# Reshaping a nanobody against the Vav SH2 domain

The target was the SH2 domain of mouse proto-oncogene Vav.

Target sequence: WYAGPMERAGAEGILTNRSDGTYLVRQRVKDTAEFAISIKYNVEVKHIKIMTSEGLYRITEKKAFRGLLELVEFYQQNSLKDCFKSLDTTLQFPY

Starting nanobody, numbered sequentially along the chain: QVQLVESGGGLVQPGGSLRLSCVASGFDTDFIYPVYTGWFRQAPGKEREGLSRIGNYDPSDTSYSDSVKGRFTISRDNAKNTVYLQMNSLKPEDTAVYYCARRDFGGSRSGAEIYWGQGTQVTVSS

All structures and binding outcomes here were predicted by a computational model, and none was measured in an experiment.

## The three binding loops

The first mutant changed phenylalanine 31 to arginine in CDR1 and was a poorer predicted binder than the starting nanobody. Neither molecule could be placed reliably on the target, so there were no contacts to explain the difference.

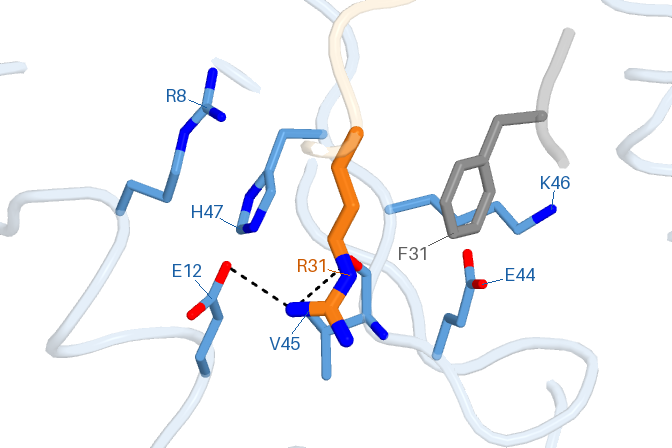
Phenylalanine 31 to arginine, with the old binder laid onto the new pose, the old side chain in gray, the new one in orange, and target residues including Arg8, Lys46 and His47 in blue. In every panel, a dashed line is a polar contact in that particular model; the text goes by what most predictions agree on, which may be fewer bonds.

Swapping aspartate 30 to tyrosine in CDR1 together with tyrosine 57 to isoleucine in CDR2 also gave a poorer predicted binder. The binding mode remained uncertain, and the effects of the swaps could not be separated.

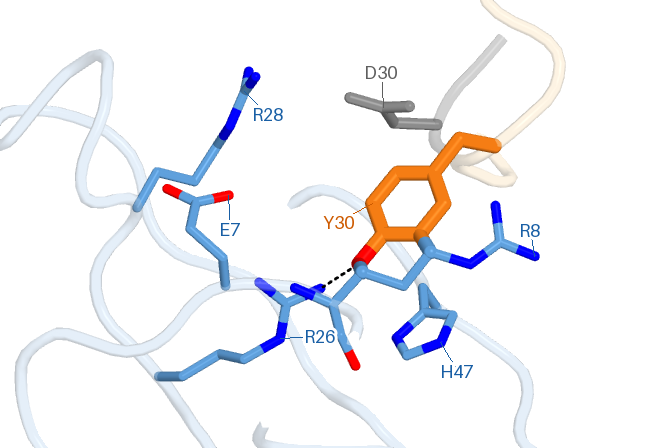
Aspartate 30 to tyrosine, with target Arg8, Arg26 and Arg28.

In CDR3, arginine 109 to lysine left predicted binding about the same. The swap conserved the positive charge, and the nanobody still lacked a well-defined position. The starting design remained the parent sequence.

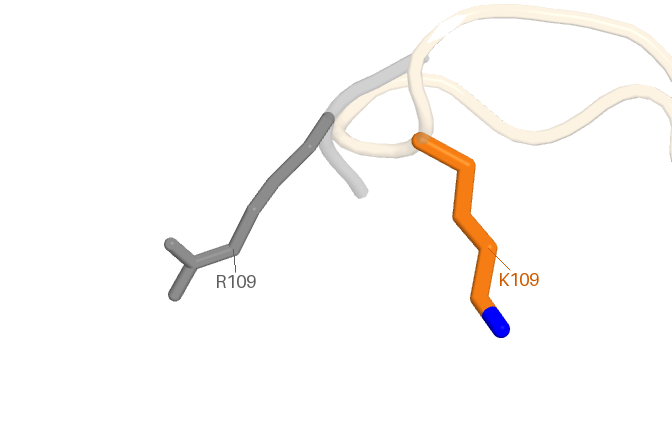
Arginine 109 to lysine, with no target residue near enough to be drawn.

## CDR1 and position 109 of CDR3

Changing phenylalanine 31 to glutamate made a better predicted binder, which became the parent sequence. A defined complex now emerged, with Glu31 forming salt bridges to target Arg26 and Arg28 and resting against target His47, Ile48 and Lys49. A carboxylate complements such a basic site in a way that a neutral ring cannot. The same positive charge may have disfavored the earlier arginine.

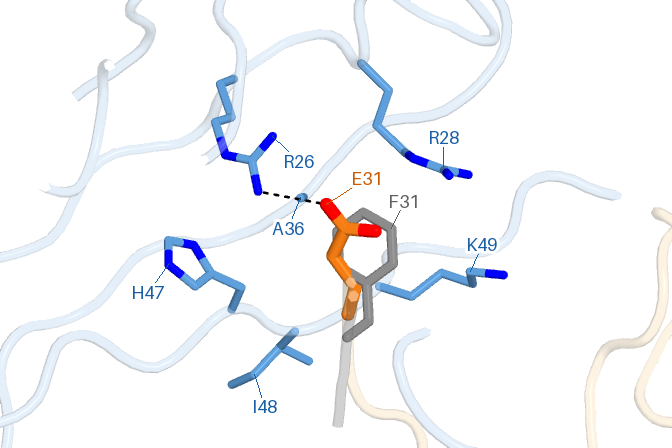
Phenylalanine 31 to glutamate, with target Arg26, Arg28, His47 and Lys49.

The next mutant combined aspartate 30 to isoleucine with glutamate 31 to serine and was a far poorer predicted binder. In the parent sequence, Asp30 had paired with target Lys30 while its backbone hydrogen-bonded to target Arg8. Without the neighboring acids, the nanobody could no longer be placed with confidence. Lost charge complementarity was the likely cause, though each swap's share was unknown.

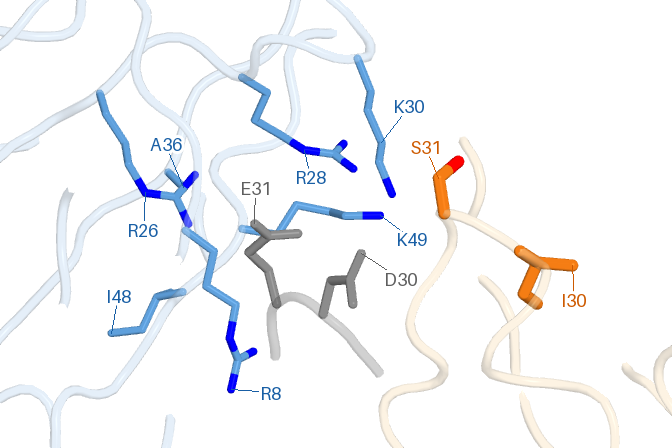
Aspartate 30 to isoleucine and glutamate 31 to serine, laid onto the earlier pose, with target Arg8, Arg26, Arg28 and Lys30.

A poorer predicted binder also came from arginine 109 to isoleucine. Arg109 had made a hydrogen bond to target Thr52, which a hydrocarbon side chain cannot supply, and the mutant had no dependable binding mode.

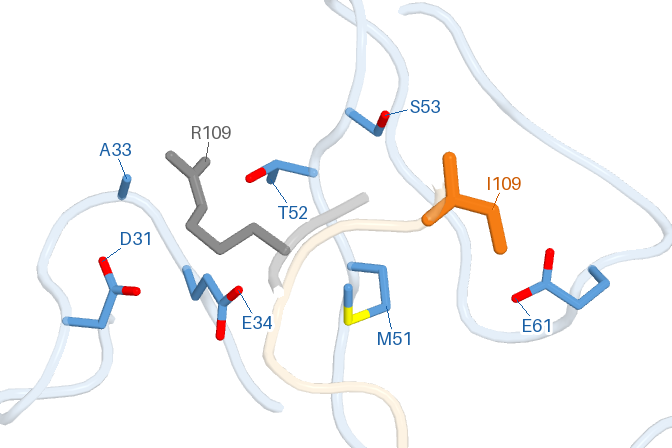
Arginine 109 to isoleucine, laid onto the earlier pose, with target Glu34, Met51 and Thr52.

With arginine 109 to asparagine, predicted binding was essentially unchanged, and arginine stayed. Asn109 preserved the hydrogen bond to target Thr52 and leaned against target Glu34, while binder Tyr33 gained a hydrogen bond to the backbone of target Glu61. Taken with the lysine and isoleucine results, this suggested that polarity mattered more here than charge.

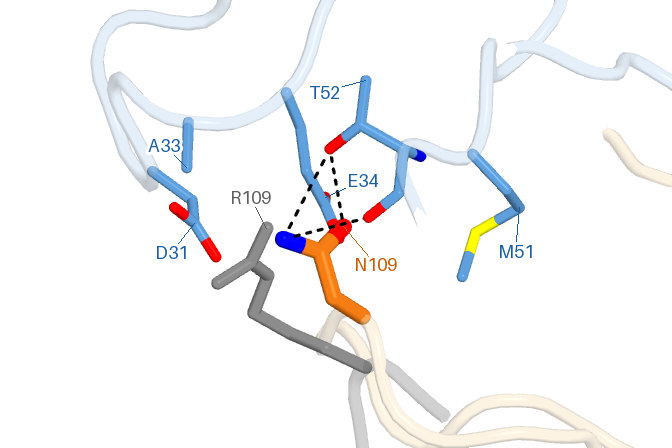
Arginine 109 to asparagine, with target Glu34 and Thr52.

Glutamate 31 to isoleucine, on its own, produced a poorer predicted binder. Isoleucine could not replace the salt bridges to target Arg26 and Arg28, and the complex became ill-defined. Since binder Asp30 was still present, the neighboring acid apparently could not stand in for Glu31.

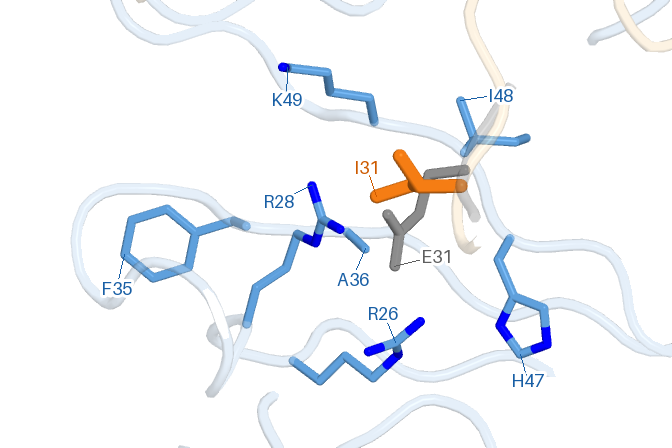
Glutamate 31 to isoleucine, with target Arg26, Arg28, Ala36 and His47.

Pairing glutamate 31 to tryptophan with tyrosine 33 to asparagine gave a comparable predicted binder, and neither swap was kept. Trp31 gave up the salt bridges but lay against target Arg28, Ala36 and the strand from His47 to Lys49. Tyr33 had contacted target Met51 and Arg58 through Glu61, with hydrogen bonds to Thr60 and Glu61. The smaller Asn33 instead bonded to the target backbone at Lys49 and Ile59.

Elsewhere, binder Arg103 gained a salt bridge to target Glu61, while binder Asp30 lost its own to target Lys30. Broad packing and new polar contacts may have offset the losses, but tryptophan was never tested alone.

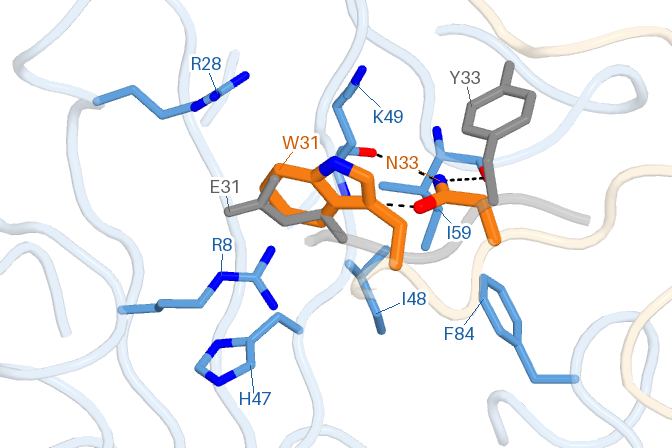
Glutamate 31 to tryptophan and tyrosine 33 to asparagine, with target Arg28, His47, Lys49 and Ile59.

## Around target Phe84 and the basic patch

The mutant carrying isoleucine 32 to methionine in CDR1 and arginine 103 to glutamate in CDR3 was a better predicted binder, and both swaps entered the parent sequence. Like isoleucine, Met32 paired its backbone with that of target His47 and Lys49 and touched target Phe84, although the contact with target Ile48 disappeared. Arg103 had only grazed target Glu61, and Glu103 had no consistent partner.

The nanobody also shifted. Its Tyr57 reached target Phe84, its Phe105 met target Glu61, and its Gly106 backbone bonded to target Lys49, while its Tyr33 withdrew from target Arg58 through Thr60. The gain may have come from this reseating, which could not be assigned to either swap.

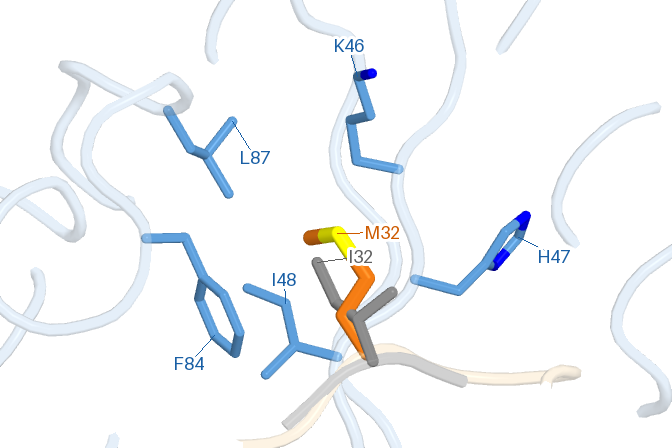
Isoleucine 32 to methionine, with target His47, Ile48 and Phe84.

Turning aspartate 28 to proline in CDR1 made a much poorer predicted binder. Binder Asp28 had formed salt bridges with target Arg28 and Lys30, whereas proline made no lasting contact. The acid probably helped hold CDR1 on the basic patch, and proline's restricted backbone may have added to the cost.

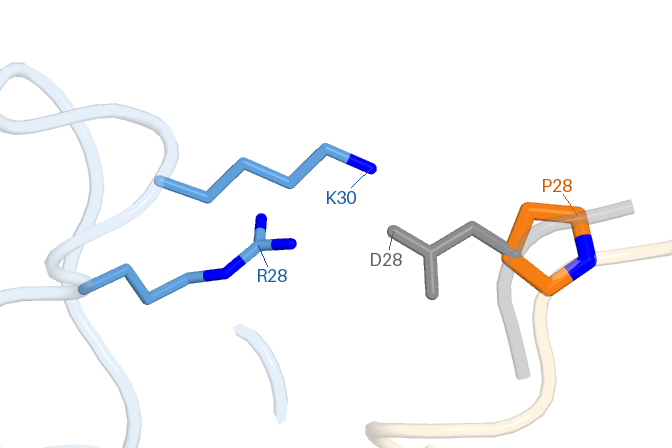
Aspartate 28 to proline, with target Arg28 and Lys30.

Tyrosine 57 to phenylalanine made little difference to predicted binding and was not carried forward. Either ring sat against target Phe84, so the hydroxyl seemed dispensable. Binder Asp28 lost its salt bridge to target Lys30 without an evident penalty.

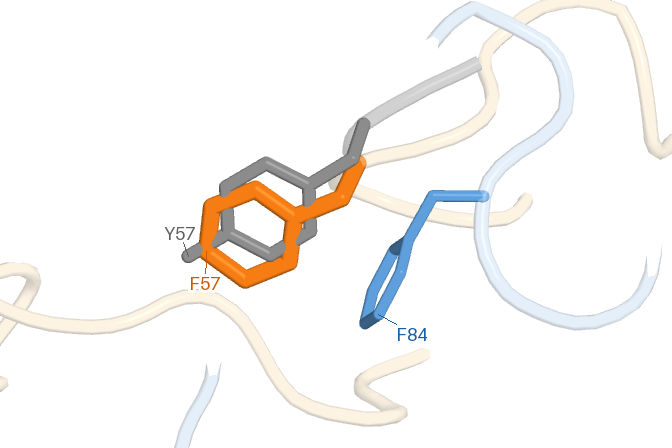
Tyrosine 57 to phenylalanine, with target Phe84.

Reverting methionine 32 to isoleucine while changing glycine 106 to leucine yielded a far poorer predicted binder. Met32 had paired with the target strand and the Gly106 backbone had bonded to target Lys49, but the mutant had no reliable placement. Because isoleucine had supported a defined complex before, crowding of CDR3 by leucine was a plausible cause, though unproven without the single swap.

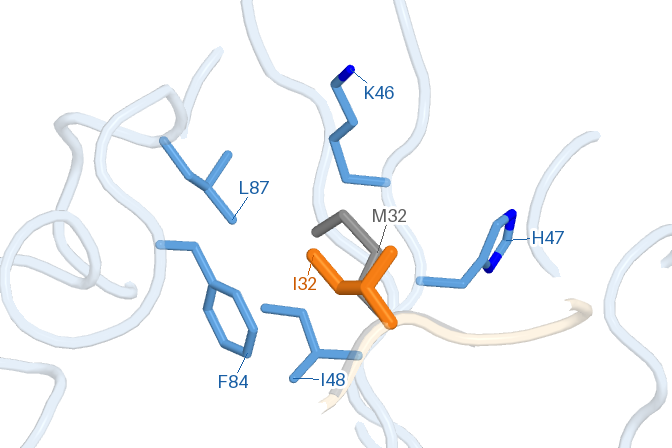
Methionine 32 to isoleucine, with target His47, Ile48 and Phe84.

The CDR1 swap of proline 34 to leucine gave a poorer predicted binder. Proline had lightly brushed target Met51, Ile59, Thr60 and Phe84, and leucine kept only the faint Phe84 contact. Binder Met32 picked up target Ile48, but binder Tyr33 lost target Met51. Proline may have served mainly to shape the loop.

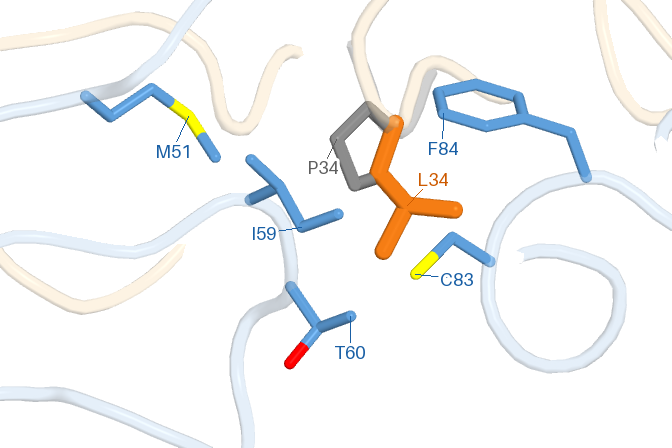
Proline 34 to leucine, with target Met51, Ile59, Thr60 and Phe84.

## CDR3 and the target strands

Serine 110 to tryptophan made the nanobody a better predicted binder and was carried forward. Serine had scarcely reached target Glu61, whereas the indole spread across target Ser53, Glu54, Arg58, Glu61 and Ala64. The backbone of binder Gly111 also gained a hydrogen bond to target Glu61. A large flat ring can cover the aliphatic parts of charged side chains, which probably explained its fit on so polar a surface.

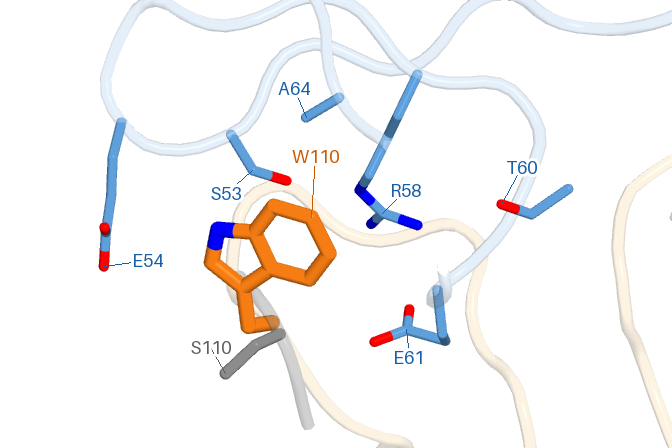
Serine 110 to tryptophan, with target Ser53, Glu54, Arg58, Glu61 and Ala64.

Back in CDR1, methionine 32 to glutamine resulted in a much poorer predicted binder. The complex was no longer well defined, even though glutamine is similar in length and offers the same backbone groups to target His47 and Lys49. That strand pairing seemed to need a hydrophobic side chain against target Phe84, as both methionine and isoleucine had provided.

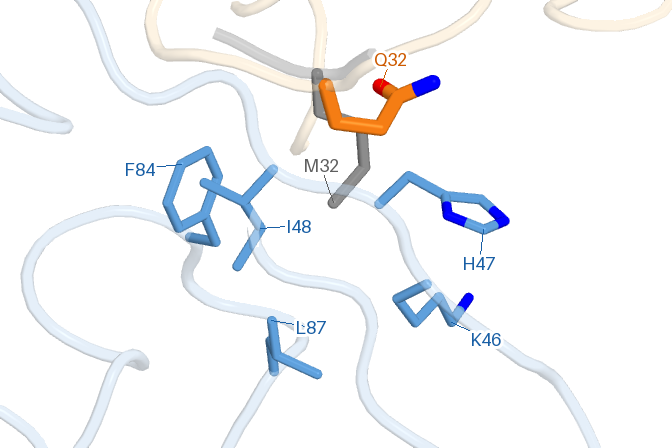
Methionine 32 to glutamine, with target His47, Phe84 and Leu87.

Together, glycine 107 to asparagine and tryptophan 110 to tyrosine made a poorer predicted binder. The Gly107 backbone had hydrogen-bonded to target Arg58, but Asn107 only skimmed that residue and target Ser53. Tyr110 reduced the indole's broad coverage to a glancing contact with target Glu54. Backbone hydrogen bonds from binder Gly106, Ser108 and Gly111 also vanished, suggesting that one or both swaps had loosened CDR3.

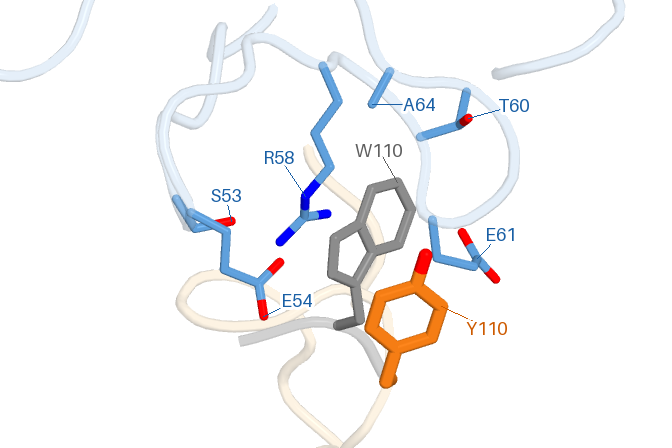
Tryptophan 110 to tyrosine, with target Ser53, Glu54 and Arg58.

## CDR2 and the flanks of CDR1

A better predicted binder came from valine 35 to serine in CDR1 with aspartate 61 to tyrosine in CDR2, and it became the parent sequence. Neither residue at position 35 steadily engaged the target. Binder Asp61 had formed a salt bridge with target Lys85, and Tyr61 lay against that lysine instead.

Binder Tyr36 gained a hydrogen bond to target Glu61 as binder Gly111 lost its own, and binder Pro34 and Trp110 added packing with target Thr60 and Lys62, respectively. The benefit may have been partly indirect, and neither swap could take sole credit.

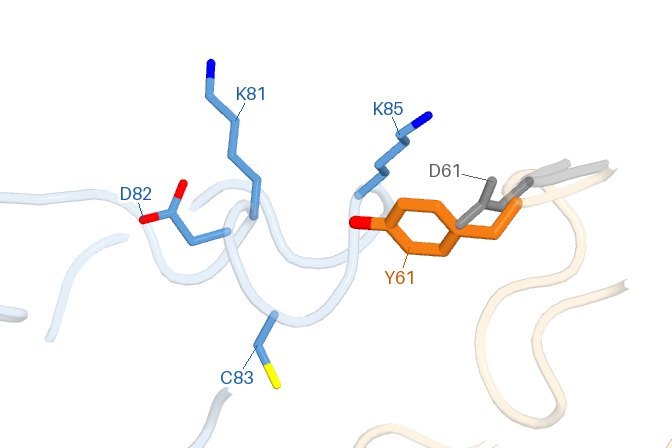
Aspartate 61 to tyrosine, with target Lys81, Asp82 and Lys85.

Combining aspartate 30 to phenylalanine with tyrosine 36 to glutamate gave a far poorer predicted binder. Phe30 kept the backbone hydrogen bond to target Arg8 but lost the salt bridge to target Lys30. Glu36 lost tyrosine's hydrogen bond to target Glu61, whose like charge may have repelled it. Binder Asp28, Tyr33 and Tyr57 also let go of target Lys30, Met51 and Phe84, respectively, so the disruption spread beyond the swapped pair.

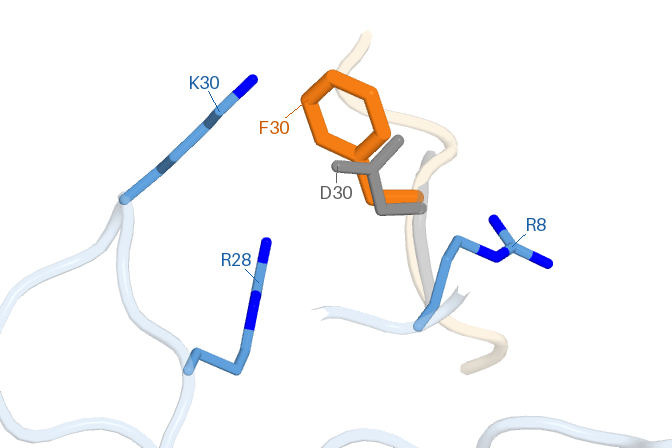
Aspartate 30 to phenylalanine, with target Arg8, Arg28 and Lys30.

## The whole interface

The best design was the mutant that added Ser35 and Tyr61 to the earlier Glu31, Met32, Glu103 and Trp110. It was a far better predicted binder than the start, with an interface modelled at moderate confidence.

Final sequence: QVQLVESGGGLVQPGGSLRLSCVASGFDTDEMYPSYTGWFRQAPGKEREGLSRIGNYDPSYTSYSDSVKGRFTISRDNAKNTVYLQMNSLKPEDTAVYYCAREDFGGSRWGAEIYWGQGTQVTVSS

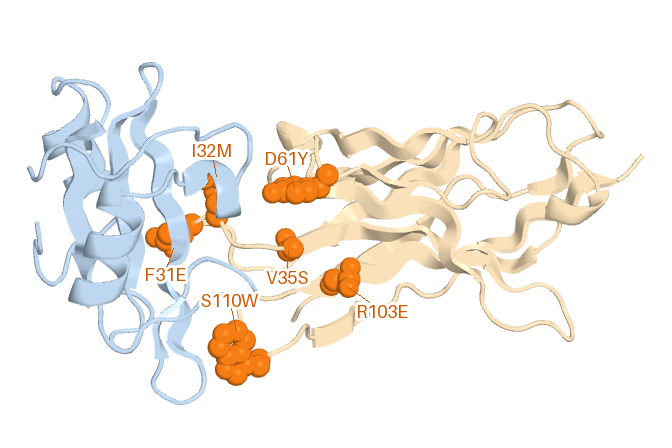
The final complex, with the target in pale blue, the binder in pale orange and side chains that differ from the start as orange spheres.

The predictions favored an acidic CDR1, with Asp28, Asp30 and Glu31 facing the target's patch of Arg26, Arg28 and Lys30. Beside it, they favored a hydrophobic residue 32 touching target Phe84 while its backbone paired with the target strand, followed by Pro34 and a Tyr36 able to bond to target Glu61. In CDR2, aromatic rings at 57 and 61 suited target Phe84 and Lys85. In CDR3, the preferred arrangement was glycines at 106 and 107 making backbone hydrogen bonds, a polar residue at 109 and tryptophan at 110.

The predictions argued against removing the CDR1 acids without compensating contacts, and against arginine at 31, glutamine at 32, leucine at 34 or isoleucine at 109. Larger residues at 106 and 107, a smaller ring at 110 and an acid at 36 also looked worth avoiding, although that evidence came only from paired swaps.